Student: How can a binder cover a helical surface where greasy side chains lie among hydroxyls and positive charges? That is the problem posed by this site on the Clostridia peptidase M22 glycoprotease.

The target is: MRILAVDTSTNVASAAILEDEVIIGEYNCNRGKTHSQRLMPMVQHLMETAGLTVSDIDAFSASIGPGSFTGLRIGVTTIKAMAFAAEKPVISVHTLDALAYNIPFAENLVCPMIDARNNQVFTAIYRFIGGKLERLTEYLGIPVTELADTLRVMDGKITFLGDACSMHKEYFEHELGDRVRIASANTALAKASSVAILAGKAYREGKLESYYDMVPFYLRKSQAERERENRKVKDD

The starting 75-residue minibinder is: GEAEKRALEIIAEISRVVIEYGKDKYSDEEINAVIRFAAKVGRENPDLAFILEVVLNDLEDEDFAQYMIILVKLL

This is the structural model for those sequences.
């Protein structure tokens, strides 16, 4: 079983190939602005180095969001185009699930955060039970203050990761104290290897999609926040 | 129908961009392979034309030309 996975949901451009239980190659680039427009050269290099053609891939996978509107379109469209042309299935993976899976044996709470601007994040709270990822909340688009309130009433240490982590670290350290942990640099940002591993689990369970079914997941912010943003647009 | 007509318009634009922005960087054979692929897509697979239009609209023309060259080589 071979899966080609990509993640362009944030500023990181990432591609990976899973062969059975092994990530045989992974490419990550996070430099300044989004790297989504460089995705195809990265995929080409990865495939050529692995000695594989598109026909050698059994399923194509992308993180589908939440995340960057433009980045998601590039990654999802690339996977759909390749899968359609190769006549192969696709597997959708939620960005927050893939991020949480970067640290699959964390003993406590895992809280991936993707920047949603205006002190808001796309987030969910997870834990691992026997190596199995469990999501404890819905996917949320909320202010960091609301996330802190939610975490304050839960027990245990919290490992934060994702592209919003560095900008809100001091805030969460102030609000949650010594409960706060920050994922290491090699696990803190989007990784297509996590997308590939989750897609591999779905593949073995027969949870396959047609290219037509893969669409970006656009997470709605809270109703109060959407109305506040709408009022700002009208007042301009 | 209207979907097929729209797909052919997209394919014409893909071909124009790849020729104009790829001619100084890629071989005639590479460019022609993209044009043949695009023509096949426009006639037989309008859905793929609509998928590719997303990338056409989101990338600068030179980057899109490279994207199509690589995509076709991988296929």
């Amino acid at each position: 079983m071979r899966i080609l996975a990509v993640d362009t949901s944030t500023n990181v451009a990432s591609a990976a190939i899973l062969e059975d239980e092994v990530i045989i190659g992974e490419y990550n680039c996070n430099r300044g602005k989004t790297h989504s427009q460089r995705l195809m050269p990265m995929v080409q290099h990865l495939m050529e180095t692995a000695g594989l053609t598109v026909s050698d891939i059994d399923a194509f996978s992308a993180s589908i969001g939440p995340g960057s509107f433009t980045g998601l379109r590039i990654g999802v469209t690339t996977i759909k185009a390749m899968a359609f042309a190769a006549e192969k299935p696709v597997i959708s993976v939620h960005t927050l699930d893939a991020l949480a899976y970067n640290i699959p044996f964390a003993e406590n709470l895992v809280c991936p955060m993707i920047d949603a601007r205006n002190n808001q994040v796309f987030t969910a709270i997870y834990r691992f039970i026997g190596g199995k990822l469990e999501r404890l909340t819905e996917y949320l688009g909320i202010p960091v203050t609301e996330l802190a309130d939610t975490l304050r009433v839960m027990d245990g240490k919290i490992t934060f990761l994702g592209d919003a982590c560095s900008m809100h670290k001091e805030y969460f350290e102030h609000e949650l104290g010594d409960r706060v942990r920050i994922a290491s640099a090699n696990t803190a940002l989007a990784k297509a290897s996590s997308v590939a591993i989750l897609a591999g689990k779905a593949y073995r369970e027969g949870k396959l999609e047609s290219y037509y079914d893969m669409v970006p997941f656009y997470l709605r912010k809270s109703q109060a926040e959407r109305e506040r943003e709408n009022r700002k647009v009208k007042d301009d | 129908g209207e979907a097929e007509k729209r797909a052919l318009e997209i394919i014409a634009e893909i071909s124009r961009v790849v020729i104009e922005y790829g001619k100084d960087k890629y071989s005639d054979e590479e460019i022609n392979a993209v044009i043949r692929f695009a023509a096949k897509v426009g006639r037989e697979n309008p859905d793929l034309a609509f998928i590719l239009e997303v990338v056409l609209n989101d990338l600068e023309d030179e980057d899109f030309a490279q994207y199509m060259i690589i995509l076709v080589k991988l296929l």

Tutor: It has to bury nonpolar surface without stranding polar groups away from water. All structures and outcomes here are computed, not measured. Each round is compared with the template, the best design so far, and residues are the binder's unless labelled as the target's.

Student: Does the Asp63→Gln variant retain less affinity than the starting template?

Tutor: No, it is predicted to retain about the same. In helix 4, Asp63 only grazes target Gln37, while glutamine reaches it with a hydrogen bond. That bond may merely replace one to water.

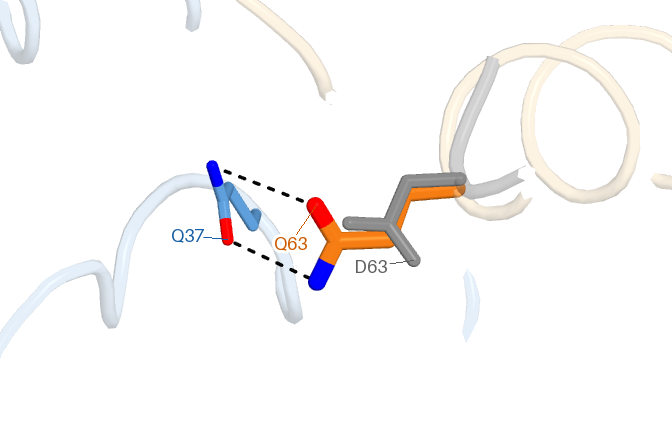
Asp63→Gln beside target Gln37, with the old side chain gray, the new one orange and target residues blue. Here and below, any dashes link polar atoms that lie close in one sampled model; only those that persist from model to model count as bonds in the text.

Student: Would you estimate that Tyr67→Leu improves, impairs or maintains binding?

Tutor: It likely maintains it, as modelled. This helix 4 position loses its hydrogen bond to target Thr78 but still rests against target Met40, so the hydroxyl seems dispensable. The template stays.

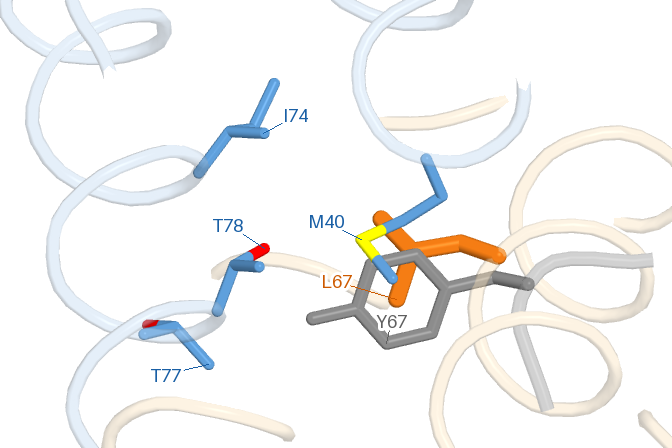
Tyr67→Leu with target Met40 and Thr78.

Student: Do Val54→Asp and Ile70→Glu together improve recognition of the target?

Tutor: Yes, predicted recognition improves, and both enter the template. In helix 3, Asp54 touches target Arg73 less than valine does, though their charges are complementary. In helix 4, Glu70 keeps target Met40 and Pro41 but loses target Gln44. Helix 2 also settles against target Phe84. Neither replacement can be credited alone.

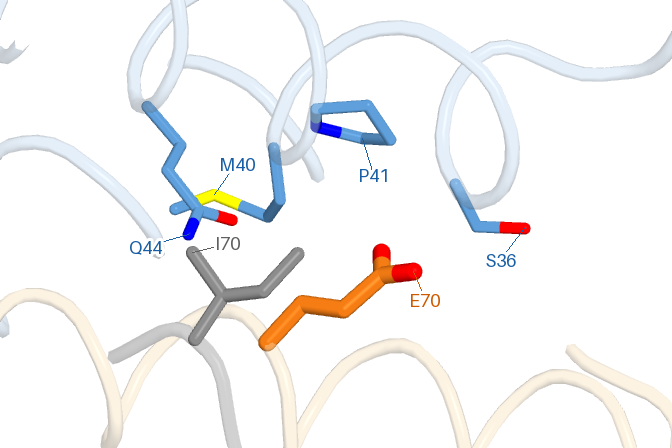
Ile70→Glu with target Met40, Pro41 and Gln44.

Student: Would Ile51→Ser make the binder better?

Tutor: Probably, yes: the predicted gain is large, and Ser51 is kept. In helix 3, isoleucine lies against target Thr77 and Lys80. Serine stays on that threonine and adds a backbone hydrogen bond to it. Nearby, Asp47 gains a salt bridge to target Lys80, and Glu44 a backbone hydrogen bond to target Tyr212. A small polar residue may let its neighbours seat better.

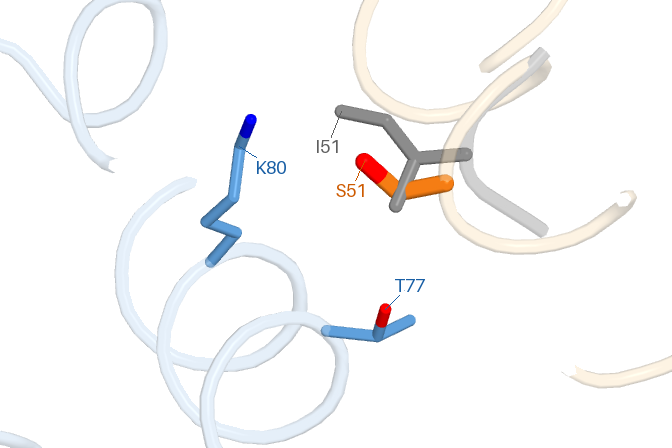
Ile51→Ser with target Thr77 and Lys80.

Student: Does the variant with Leu52→Pro and Leu75→Arg retain, exceed or fall short of the template's binding?

Tutor: It is predicted to fall far short, with no reliable placement on the target. Leu52 in helix 3 touches target Thr77, and the terminal Leu75 covers target Met82 and Ala85. Proline may break the helix, and arginine brings charge to a nonpolar patch; either could be responsible.

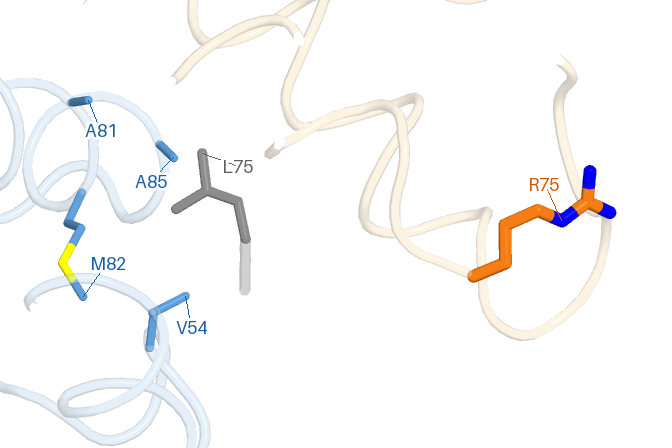
Leu75→Arg laid onto the template's pose, near target Met82 and Ala85.

Student: Does the Asp58→Trp variant retain less affinity?

Tutor: Yes, far less is expected. Asp58 in helix 3 touches target Thr70 and forms a salt bridge with target Arg73. With tryptophan, no convincing complex emerges, perhaps through lost charge, added bulk or both.

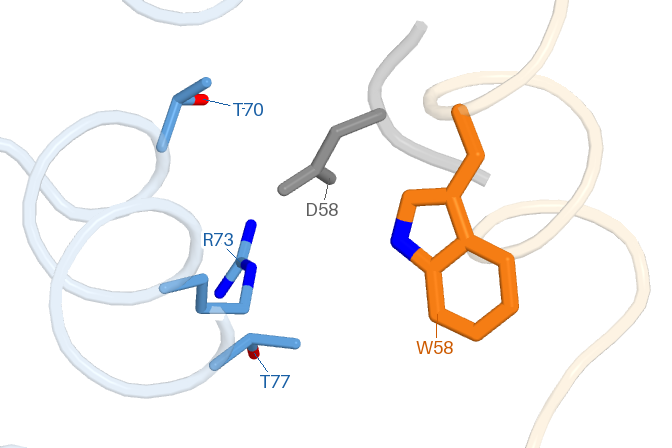
Asp58→Trp laid onto the template's pose, near target Thr70 and Arg73.

Student: Is Leu48→Ile expected to improve, impair or maintain binding?

Tutor: It is expected to impair it. From helix 3, leucine contacts target Lys80, Ala81 and Phe84. Isoleucine keeps only the phenylalanine of these and meets target Tyr211, while Glu44 loses its bond to target Tyr212. Branching nearer the backbone probably fits less well.

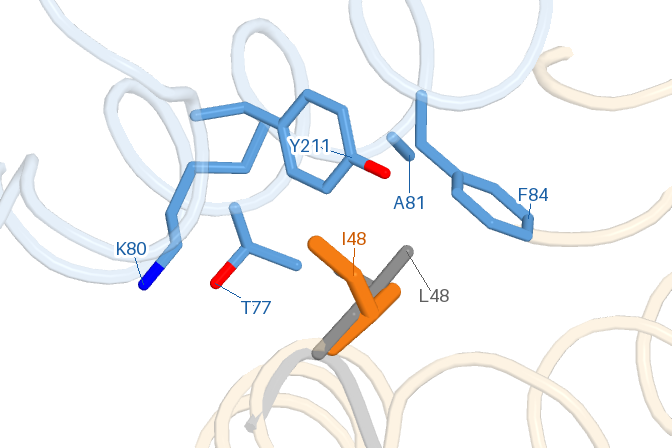
Leu48→Ile with target Lys80, Ala81, Phe84 and Tyr211.

Student: Does Asn45→Ser confer improved recognition?

Tutor: Yes, modelled recognition improves, and Ser45 joins the template. This loop position stays on target Phe84 but trades contact with target Tyr212 for a hydrogen bond to target Tyr211. Ser51 also gains a hydrogen bond to target Lys80. These gains apparently outweigh Glu44 losing its backbone bond.

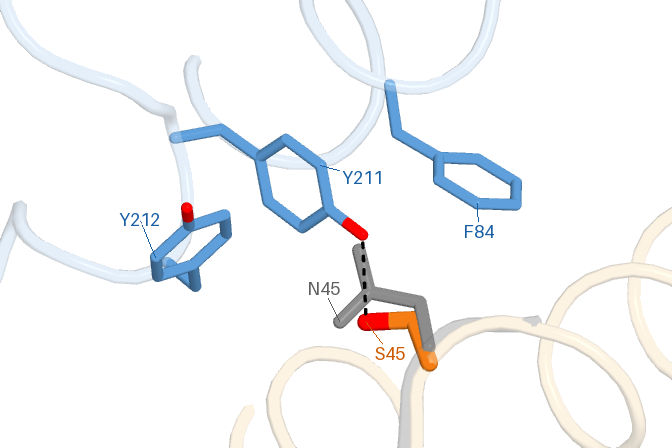
Asn45→Ser with target Phe84, Tyr211 and Tyr212.

Student: Would Glu44→Met make the binder better?

Tutor: Probably not; it looks unchanged. Either side chain leans from helix 2 onto target Phe84, so extra hydrophobicity seems to add little.

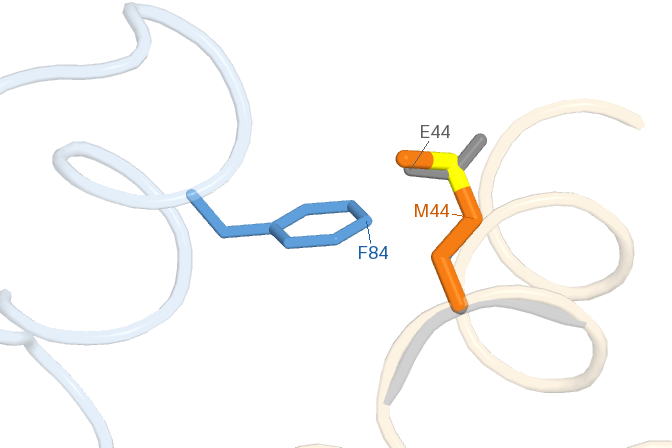
Glu44→Met with target Phe84.

Student: With Glu44→Asp and Ser45→Thr, does binding match, exceed or fall short of the template's?

Tutor: It is predicted to match it, so neither is adopted. Both positions still touch target Phe84, and threonine's hydroxyl can stand in for serine's, consistent with the retained hydrogen bond to target Tyr211.

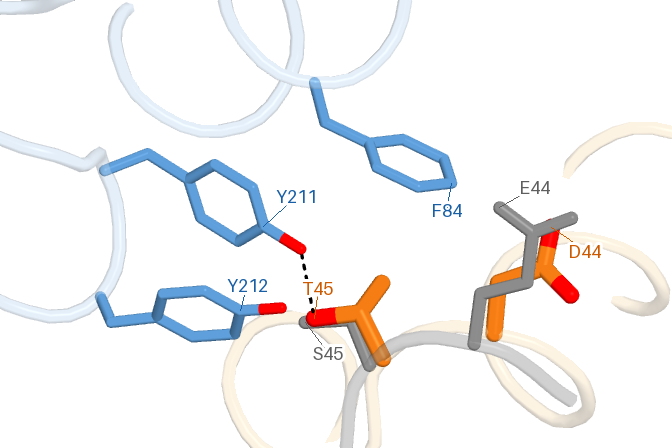
Glu44→Asp and Ser45→Thr with target Phe84, Tyr211 and Tyr212.

Student: Does the Asp47→Val variant hold less affinity?

Tutor: No, computed affinity is about the same. This helix 3 position gives up its salt bridge with target Lys80 but stays against target Tyr212. The bridge may barely repay the cost of shedding water.

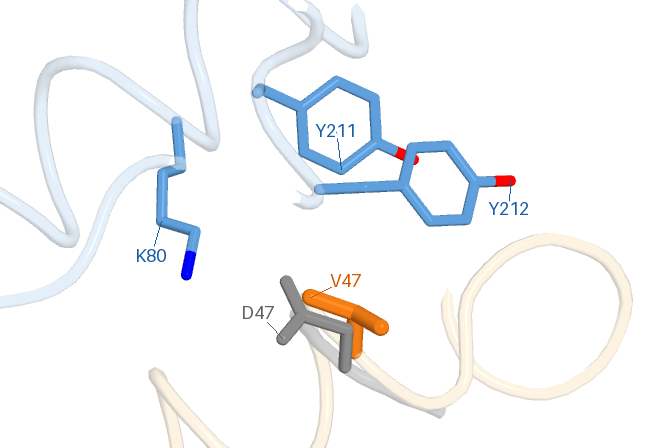
Asp47→Val with target Lys80 and Tyr212.

Student: What is your estimate for Asp54→Gln: improved, impaired or maintained binding?

Tutor: Likely maintained, the prediction says. Both residues lie against target Arg73, suggesting that this position needs no negative charge.

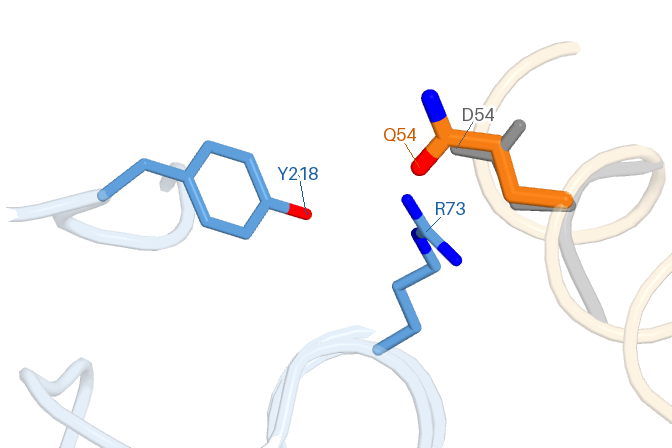
Asp54→Gln with target Arg73 and Tyr218.

Student: Does Ala3→Glu improve recognition?

Tutor: No, predicted recognition is unaffected. Neither residue at this helix 1 position makes lasting contact with the target.

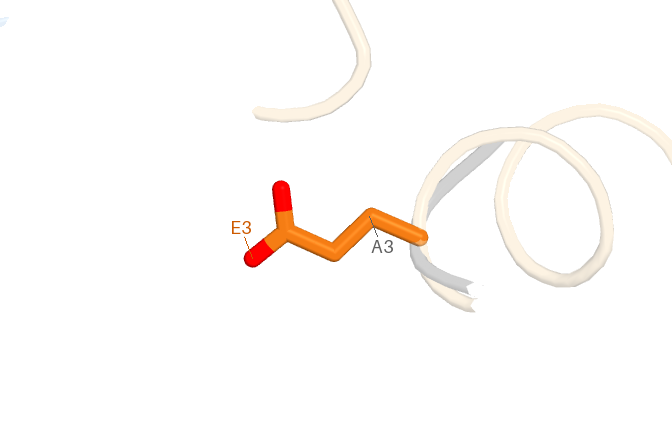
Ala3→Glu, with no target residue close enough to draw.

Student: Would Leu71→Gly make a better binder?

Tutor: Probably not; it looks far worse. Leu71 in helix 4 spans target Met40 and Ala81, whereas glycine scarcely reaches the methionine. Glu70 also loses target Met40 and Pro41. Glycine plausibly leaves a cavity and loosens the helix.

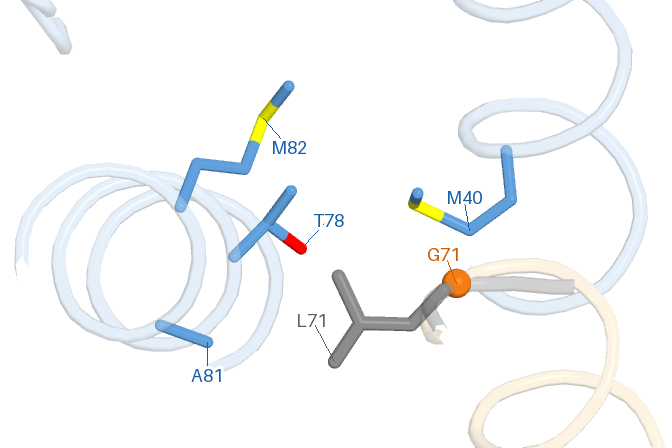
Leu71→Gly with target Met40 and Ala81.

Student: Does the Asp54→Tyr variant retain, exceed or fall short of the template's binding?

Tutor: It retains it, as computed. Tyrosine also rests on target Arg73, so there appears to be room for a ring but no reward for it.

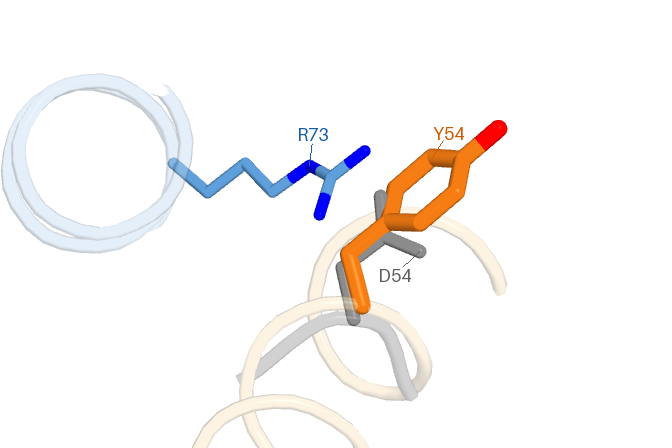
Asp54→Tyr with target Arg73.

Student: Does the Leu74→Gln variant retain less affinity?

Tutor: Yes, it is predicted to retain less. Leu74 in helix 4 nestles among target Met40, Val43 and Met82. Glutamine loses the valine and Met82, touching target Met40 and Met47. Its amide probably suits this greasy patch poorly.

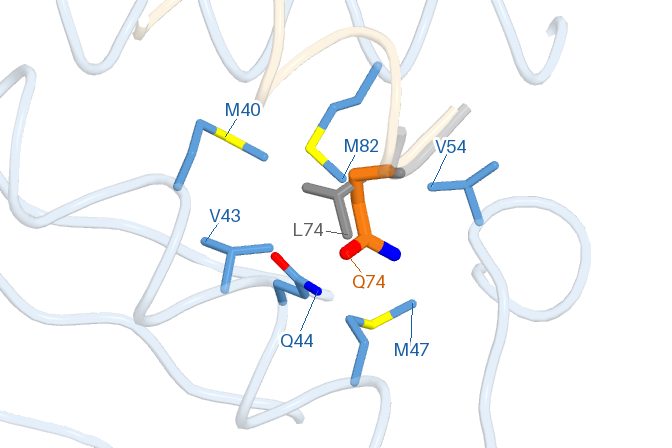
Leu74→Gln with target Met40, Val43, Met47 and Met82.

Student: Should Asp63→Leu improve, impair or maintain binding?

Tutor: It is expected to maintain it. In this template Asp63 hydrogen-bonds to target Gln37, while leucine simply touches it. As with glutamine earlier, a bond here seems to matter little.

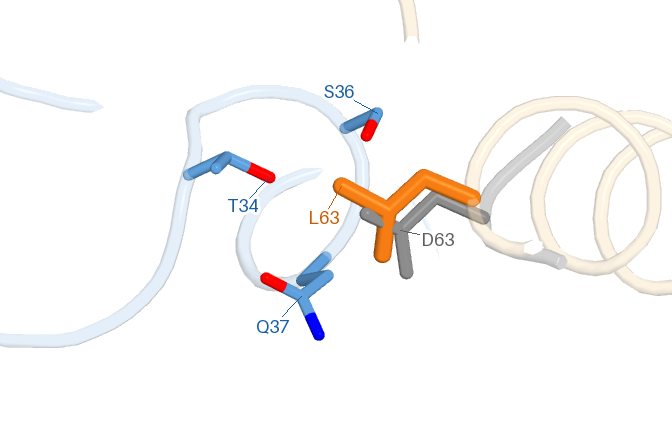
Asp63→Leu with target Ser36 and Gln37.

Student: Which design is best overall?

Tutor: The one carrying Asn45→Ser, Ile51→Ser, Val54→Asp and Ile70→Glu. It is predicted to bind far better than the start, with a confidently modelled interface.

Its sequence is: GEAEKRALEIIAEISRVVIEYGKDKYSDEEINAVIRFAAKVGRESPDLAFSLEDVLNDLEDEDFAQYMIELVKLL

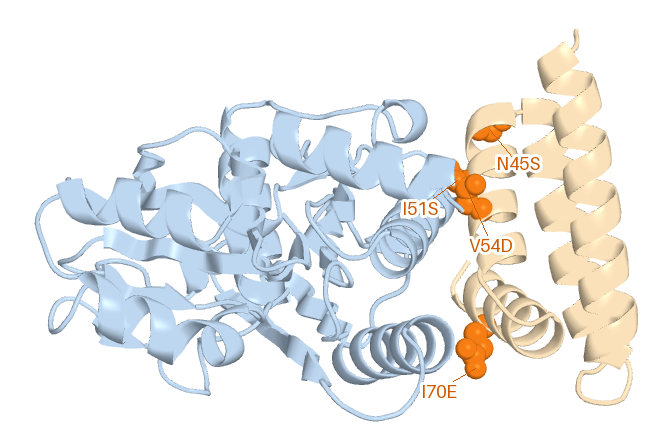
The final complex, with the target pale blue, the binder pale orange and side chains that differ from the start as orange spheres.

Student: So what does this target want from a binder?

Tutor: The predictions favor leucines on its nonpolar patches: Leu48 against target Ala81 and Phe84, and Leu71 and Leu74 around target Met40. They favor small polar residues nearby: serine at 51, by target Thr77 and Lys80, and serine or threonine at 45, by target Tyr211. They also favor keeping Asp58 opposite target Arg73, though only tryptophan is compared with it.

Positions 44, 47, 54, 63 and 67 tolerate the replacements tried, so a hydrogen bond or salt bridge alone does not guarantee a gain. The predictions argue against bulk at 51 or 58, branching near the backbone at 48, glycine at 71, an amide at 74, and proline at 52 combined with arginine at 75.